Biochemist: The binder covers a surface of helices, a strand and adjoining loops on an archaeal flavodoxin family protein. The target's sequence is: MKILALMASPRKGGNTDLLINEILGGAAGHQHEKLGLYDLDISPCTDCRDCRTGACSIDDDMLDLYPKIESADVIIFGTPLYWYGPSGPMKLFMDRLLPYSETEKLKKKRALLVIPSAEGPEACEAVVKMFQLSLDYLGMDIANILLPKAYEKGEISNDPKTLEQAREIGASL

The starting design, a 66-residue minibinder, is: MTAEELLEKYKEEISKQFKVSIETVESIFKQFFKIISDEETIEIIKEVKEGKLDFTKLLIKLNLKQ

Structure prediction before any mutation:
Amino acid sequence: MKILALMASPRKGGNTDLLINEILGGAAGHQHEKLGLYDLDISPCTDCRDCRTGACSIDDDMLDLYPKIESADVIIFGTPLYWYGPSGPMKLFMDRLLPYSETEKLKKKRALLVIPSAEGPEACEAVVKMFQLSLDYLGMDIANILLPKAYEKGEISNDPKTLEQAREIGASL
Amino acid sequence: MTAEELLEKYKEEISKQFKVSIETVESIFKQFFKIISDEETIEIIKEVKEGKLDFTKLLIKLNLKQ
């Protein structure tokens, strides 16, 4: 299997990054690639609709991502909870999936959602709903979801139960 | 009737109700089977069927029990 992990936190070595690394560590028998969305140039979708008759016309780092998305069997969406939603780069990435809005290219791909937050699962209602509706529209399956309570950079490293849970998610793929 | 049998009976209906794939329904309830009792899982399935839990609340509940 091919696993594409999208790390959409500005904090390298932070909770989101650590959780993704644990999932990938559990999935060591599979091919995987982790991309930091904050390291990429992803412009907002302009709603030009050029993707109806071809590829997206915006010449940025998304052009390299489209083949990786299409070849992946599993996509990990890792984002902190910012204002009850995903990080800006994660939302920019999601908006750029417009080329897939009328195709079945992402159908049956499996999604893993990883969303650490200061307040924990009860604060995640809106972000979970956003992913639910978006991924369903794309025909993707949600295989698992992690919503751990963690705030300080790297705090999750002091939570061996959640780290083991993340590793087990990776191993179950 | 076990929780697994009850889910098998209702998974297609729950999939339509939640607007997620049957595979998503199966994956999420498989996690509940691992961490809570058969009786508790049956109760959760019934609450979903009765419209008391939507998909978002189900996922939140899963993460609170882990």

How do they meet?

Structural biologist: Binder helix 4 lies against target P121, E125, V128 and the strand around I145, while helix 2 and the preceding loop cover target D141 to N144. All structures and binding effects here are computed predictions, with no experimental measurements behind them.

Biochemist: Suppose the binder carries L64->Q. Would it bind more poorly?

Structural biologist: No, it is predicted to be about as good as before. L64, in helix 4, rests against target P121 and E122. Glutamine trades that packing for a hydrogen bond to E122, apparently an even exchange. The starting design remains the current lead.

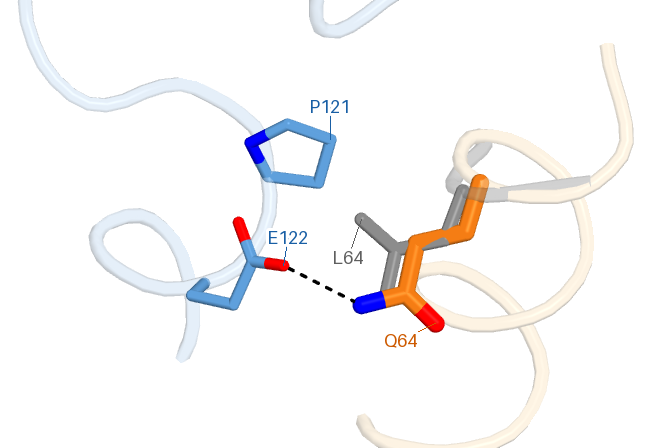
L64->Q beside target P121 and E122, with the old side chain gray, the new one orange and target residues blue. The close-ups each come from a single predicted structure, whose polar contacts are dashed; some don't hold up in repeat predictions, and the text doesn't count them.

Biochemist: I'm worried Q31->Y might wreck binding. Should I be?

Structural biologist: Yes, binding is predicted to worsen. Q31, in helix 2, touches target N144. The tyrosine variant cannot be placed reliably, so poor tolerance of a bulky ring is only a guess. Glutamine stays.

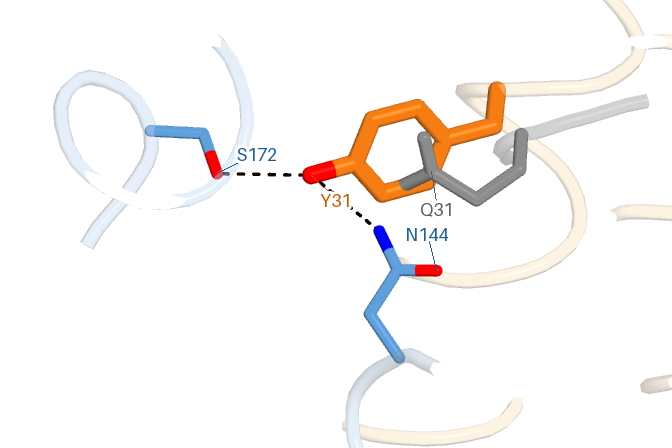
Q31->Y with target N144 and S172.

Biochemist: I claim E23->D improves on the current lead. Do you agree?

Structural biologist: I disagree; the two are computed to be about equal. E23, in helix 2, forms a salt bridge with target K108 but also touches the like-charged D141. The shorter aspartate loses the bridge and stays near D141, suggesting the bridge adds little. It is not adopted.

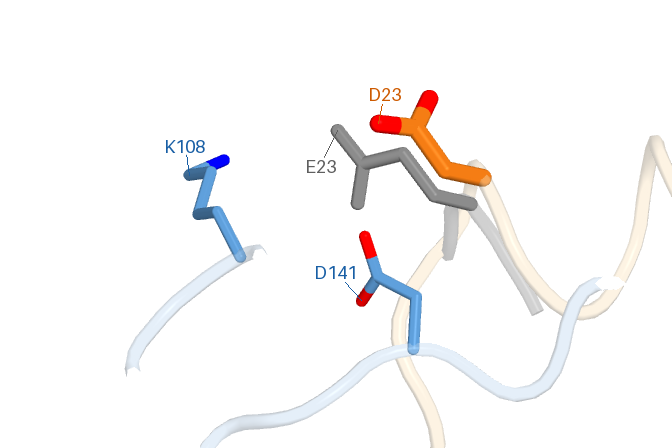
E23->D with target K108 and D141.

Biochemist: How do you rate S21->L for binding?

Structural biologist: Most likely very harmful, by the prediction. S21, in the loop before helix 2, hydrogen-bonds to target D141. Leucine cannot replace that hydroxyl and may put a greasy group beside a charge, though this is inference because the variant's pose is uncertain. Serine stays.

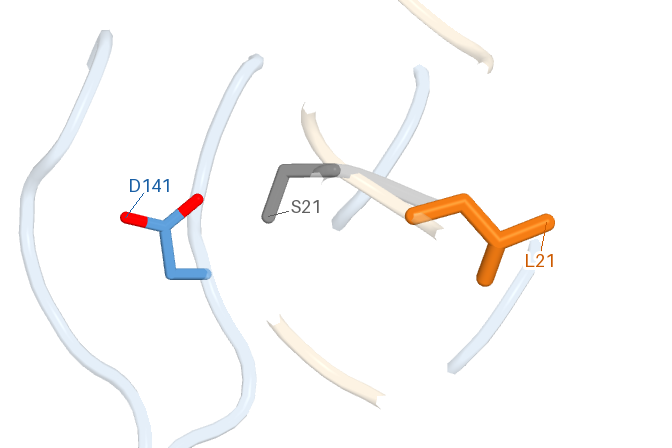
S21->L near target D141, with the variant laid onto the earlier design's pose.

Biochemist: If we swap in L64->I, does the binder hold on any differently?

Structural biologist: Not really; the modelled hold is much the same. Isoleucine covers target P121 and E122 as leucine does. Binder D54 gains a salt bridge with target K129 and nearby packing shuffles, without net benefit. The current lead stands.

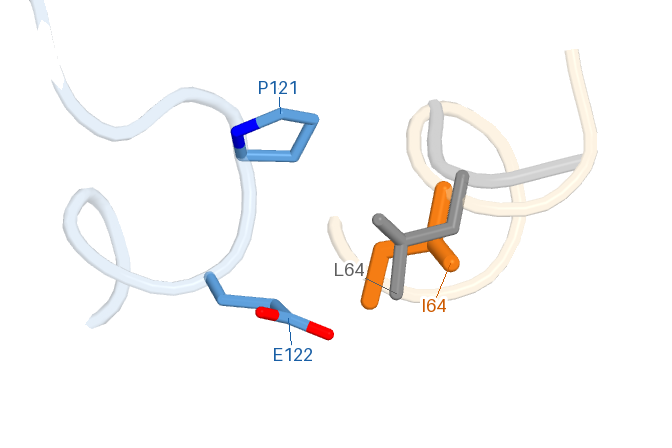
L64->I against target P121 and E122.

Biochemist: So if I introduce L59->M, does binding go down?

Structural biologist: No, predicted binding goes up sharply. L59, in helix 4, touches target V128 and I145. Methionine keeps only I145, but binder F55 now reaches I145 too. Perhaps the flexible, unbranched chain lets both settle around that hydrophobic strand residue. This variant becomes the current lead.

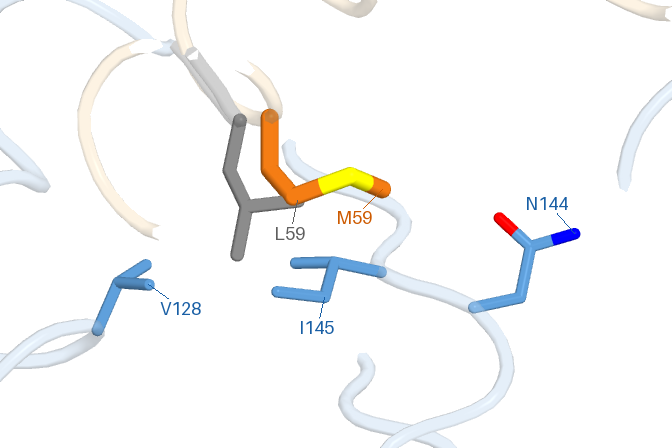
L59->M with target V128, N144 and I145.

Biochemist: Suppose we add N63->Q. Is that a poorer binder?

Structural biologist: Yes, a far poorer one in the prediction. N63, in helix 4, contacts target P121 and L147 and hydrogen-bonds to the backbone of I145 and L147. Glutamine keeps all this and also touches L146, so the contacts don't explain the drop. Asparagine stays.

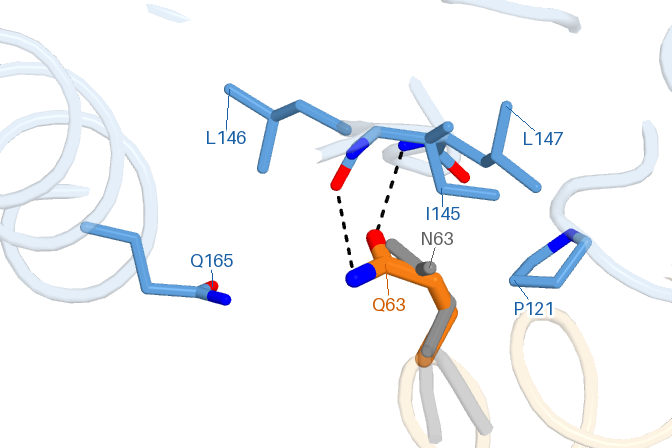
N63->Q with target P121, I145, L146, L147 and Q165.

Biochemist: Should I worry about N63->L together with L64->N?

Structural biologist: Yes, binding is predicted to worsen greatly. L63 still touches target P121 and L147 but cannot hydrogen-bond to the strand's backbone. N64 exchanges packing against P121 and E122 for a hydrogen bond to E122. Either could be responsible, and neither is kept.

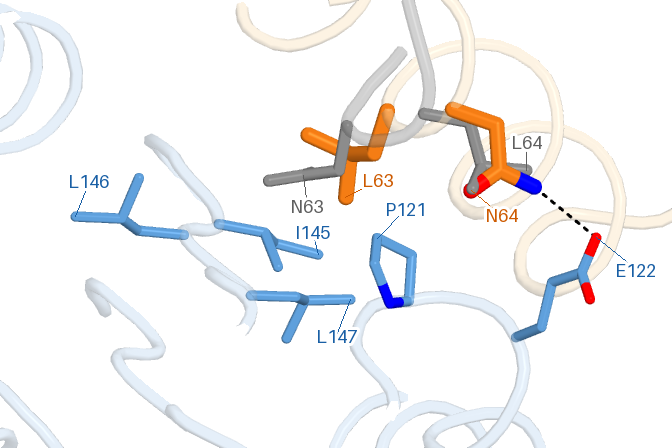
N63->L and L64->N with target P121, E122, I145, L146 and L147.

Biochemist: My claim is that N63->A beats the current lead. Agree or disagree?

Structural biologist: Disagree; predicted binding is about equal. Alanine retains contact with target P121 and L147 without the backbone hydrogen bonds, so those seem dispensable here. Binder M59 also takes over target Q132 and I142 from F55, which may compensate. The current lead is unchanged.

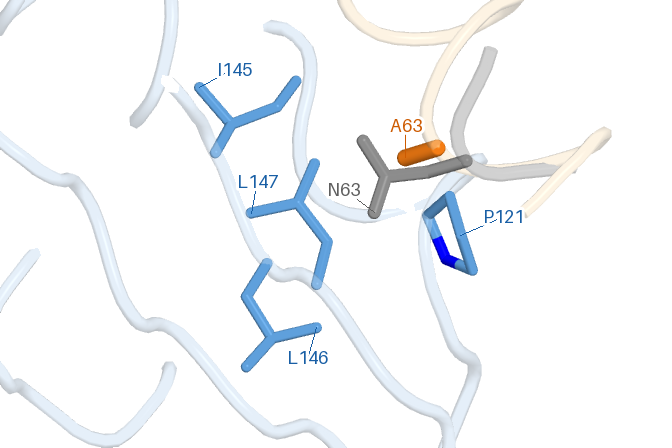
N63->A with target P121, I145, L146 and L147.

Biochemist: Rate V20->H combined with Q66->R.

Structural biologist: Beneficial, the prediction says. In the binder's loop, V20 only grazes target D141 and I142, whereas histidine lies against both and hydrogen-bonds to the I142 backbone. At the binder's C-terminus, Q66 interacts with target K161 and Q165. Arginine keeps contact with both, reaches L146, and hydrogen-bonds to N144 and the I145 backbone. Both newcomers offer donors suited to exposed backbone, but their contributions can't be separated. This is now the current lead.

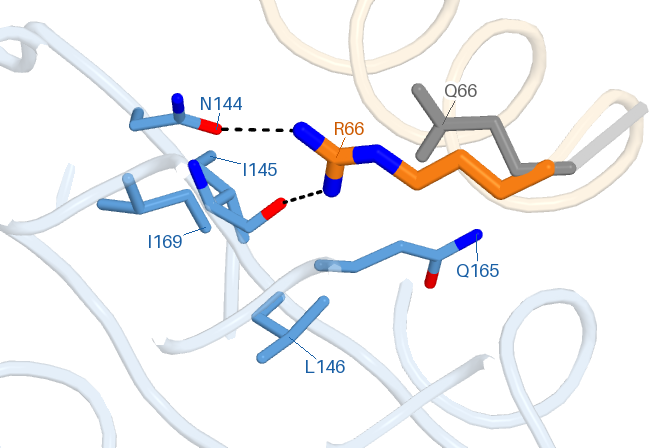
Q66->R with target N144, I145, L146, Q165 and I169.

Biochemist: With T24->S and N63->S swapped in, does the hold change?

Structural biologist: Yes, it is predicted to weaken. In helix 2, serine preserves T24's hydrogen bond and contact with target D141. S63 loses target L146 and the backbone hydrogen bonds, and binder H20, F55 and R66 each shed some packing. That wider loosening may be the cause, but I can't assign it to either replacement. Both are dropped.

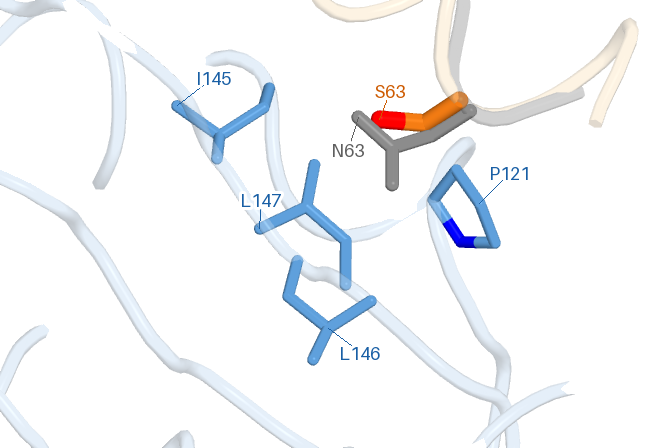
N63->S with target P121, I145, L146 and L147.

Biochemist: If I introduce F18->M, does binding fall?

Structural biologist: No, computed binding holds steady. In the current lead, F18 of helix 1 merely brushes target D136, and methionine does likewise, so the interface changes little. Phenylalanine stays.

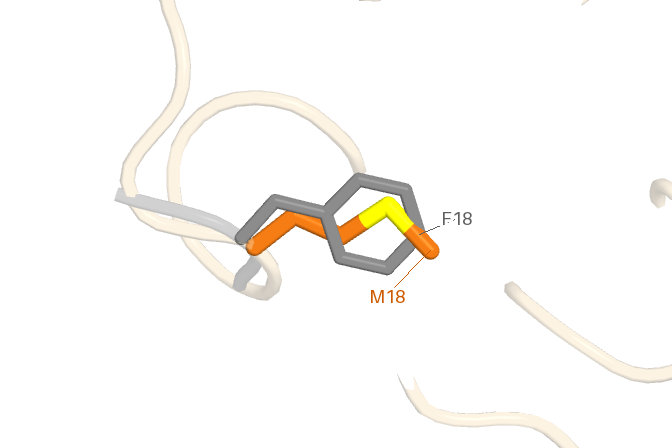
F18->M, with no target residue close enough to be drawn.

Biochemist: Suppose N63->Q is made again, now alongside H20 and R66. Would binding be poorer?

Structural biologist: No, this time it is predicted to be about as good as the current lead. Glutamine keeps the hydrogen bond to target L147's backbone and swaps the one to I145 for packing. Binder D54 loses its salt bridge to target K129, while K57 gains one to E125. The replacement's effect seems to depend on the surrounding design. It is not carried forward.

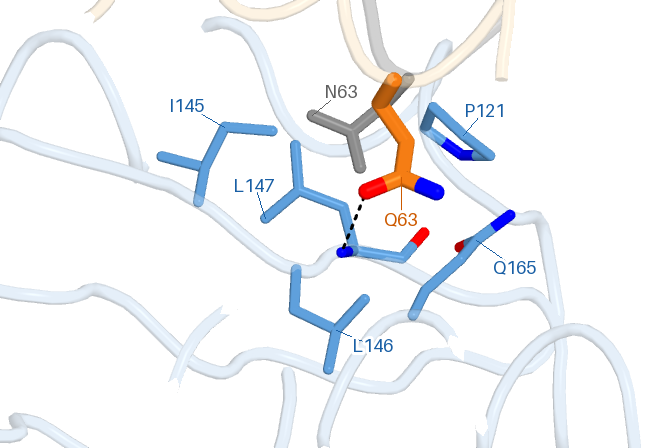
N63->Q with target P121, I145, L146, L147 and Q165.

Biochemist: I'm uneasy about K19->R. Could it spoil binding?

Structural biologist: No, it is predicted to leave binding alone. Loop residue K19 hardly reaches target D136 and D141, while arginine makes a salt bridge with D136. Water may compete too well for such a peripheral pairing to pay. Lysine stays.

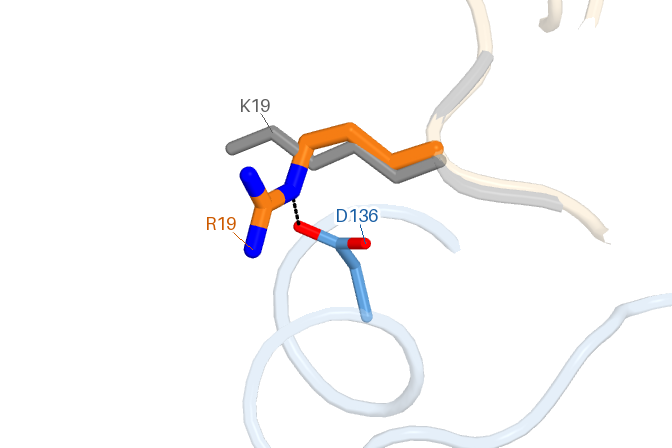
K19->R beside target D136.

Biochemist: I claim F18->G with H20->Y makes a better binder. Agreed?

Structural biologist: No, the prediction is about equal. Glycine makes no lasting target contact, and tyrosine gives up histidine's hold on target D141 and I142, just skimming Q132 and D136. Binder S21 and T24 lose interactions with D141, while K19 meets target L133 and E23 pairs with K108. This rearrangement may offset the losses. The current lead stands.

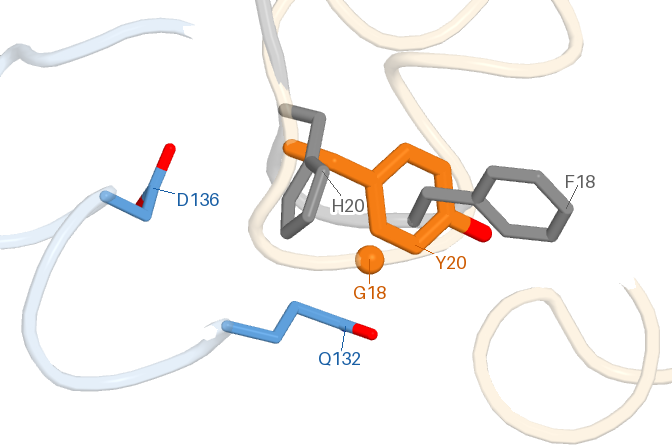
H20->Y and F18->G with target Q132 and D136, the old binder laid onto the new pose.

Biochemist: How would you rate Q31->E?

Structural biologist: Most likely neutral, as modelled. In the current lead, Q31 hydrogen-bonds to target N144 and the A143 backbone. Glutamate lacks the amide donor and scarcely meets N144, so those bonds seem to contribute little. It is not adopted.

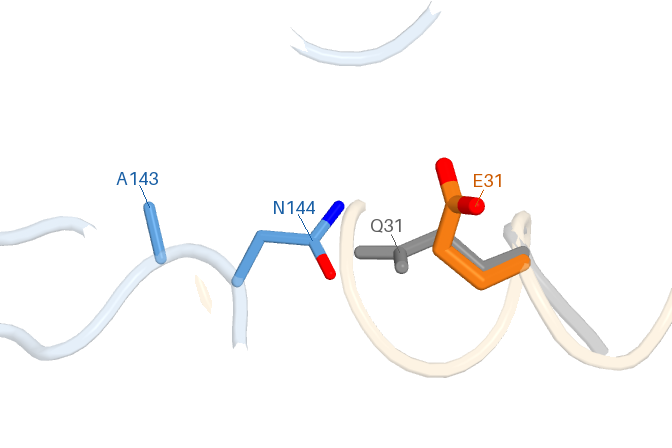
Q31->E with target A143 and N144.

Biochemist: Does swapping in F55->W and R66->K change the hold?

Structural biologist: Yes, the predicted hold is far weaker. In helix 4, tryptophan keeps F55's contacts with target Q132 and I142 but trades I145 for V128. Lysine touches only target Q165, losing arginine's bonds to the strand despite sharing its charge. Both retreat from I145, a plausible cause, though neither is tested alone. Neither is kept.

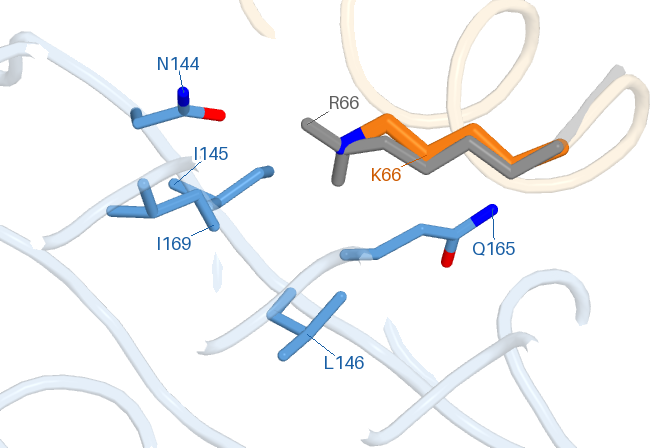
R66->K with target N144, I145, L146, Q165 and I169.

Biochemist: And if I introduce M59->L and R66->Q, does binding go down?

Structural biologist: Yes, it drops steeply in the prediction. Both restore starting residues. Leucine keeps target I145 but loses N144, and binder F55 leaves I145. Glutamine bonds to target K161 and Q165 but misses the strand. This fits methionine's earlier benefit, without showing arginine's share. M59 and R66 stay.

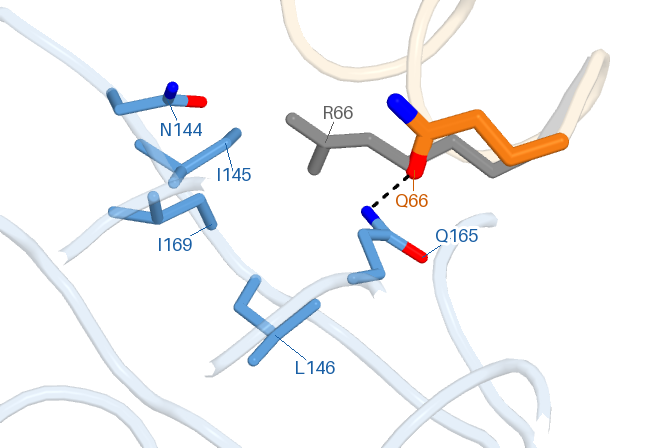
R66->Q with target N144, I145, L146, Q165 and I169.

Biochemist: Suppose F18->G comes alone. Would the binder be poorer?

Structural biologist: Yes, it is predicted to be poorer. Little direct contact with target D136 is lost, but binder H20 loses its packing against D141 and its hydrogen bond to the I142 backbone. A large side chain at 18 may brace the loop for histidine, which would fit methionine being tolerated, and glycine being tolerated when H20 is also replaced. F18 stays.

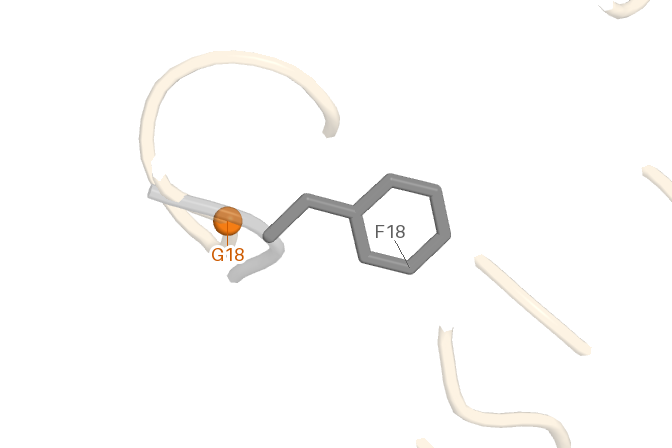
F18->G, with no target residue near enough to be drawn.

Biochemist: Which design is best overall?

Structural biologist: The one carrying L59->M, V20->H and Q66->R, predicted to bind far better than the start, with a confidently modelled interface. Its sequence is: MTAEELLEKYKEEISKQFKHSIETVESIFKQFFKIISDEETIEIIKEVKEGKLDFTKLMIKLNLKR

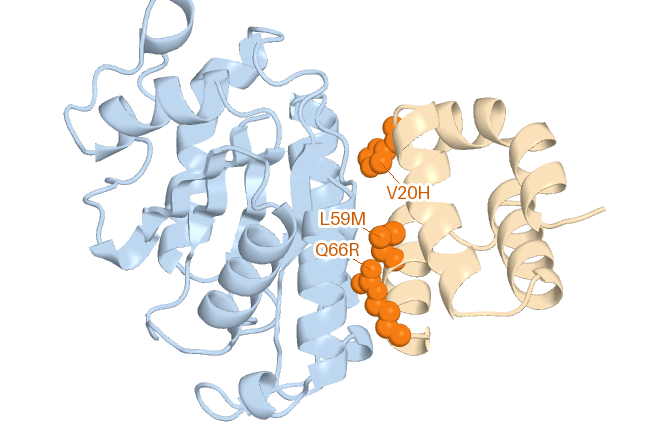
The whole final complex, with the target pale blue, the binder pale orange and side chains that differ from the start as orange spheres.

Biochemist: So what does this target want from a binder?

Structural biologist: The predictions favor hydrophobic cover of target I145, with flexible methionine at binder 59 beside phenylalanine at 55. They favor histidine at 20 and arginine at 66, as a pair, donating hydrogen bonds to target I142, N144 and I145. Small polar side chains at 21 and 24 suit target D141, and a large one at 18 seems to support H20. Asparagine is a sound choice at 63, although alanine is tolerated in the design where it is tried. Position 64 is permissive, and salt bridges from 19 or 23 seem to add little.

The predictions argue against leucine at 21, tyrosine at 31, glycine at 18 alongside H20, and the combinations W55 with K66, L59 with Q66, L63 with N64, and S24 with S63. Glutamine at 63 is risky, being predicted to be neutral in one design and very costly in another.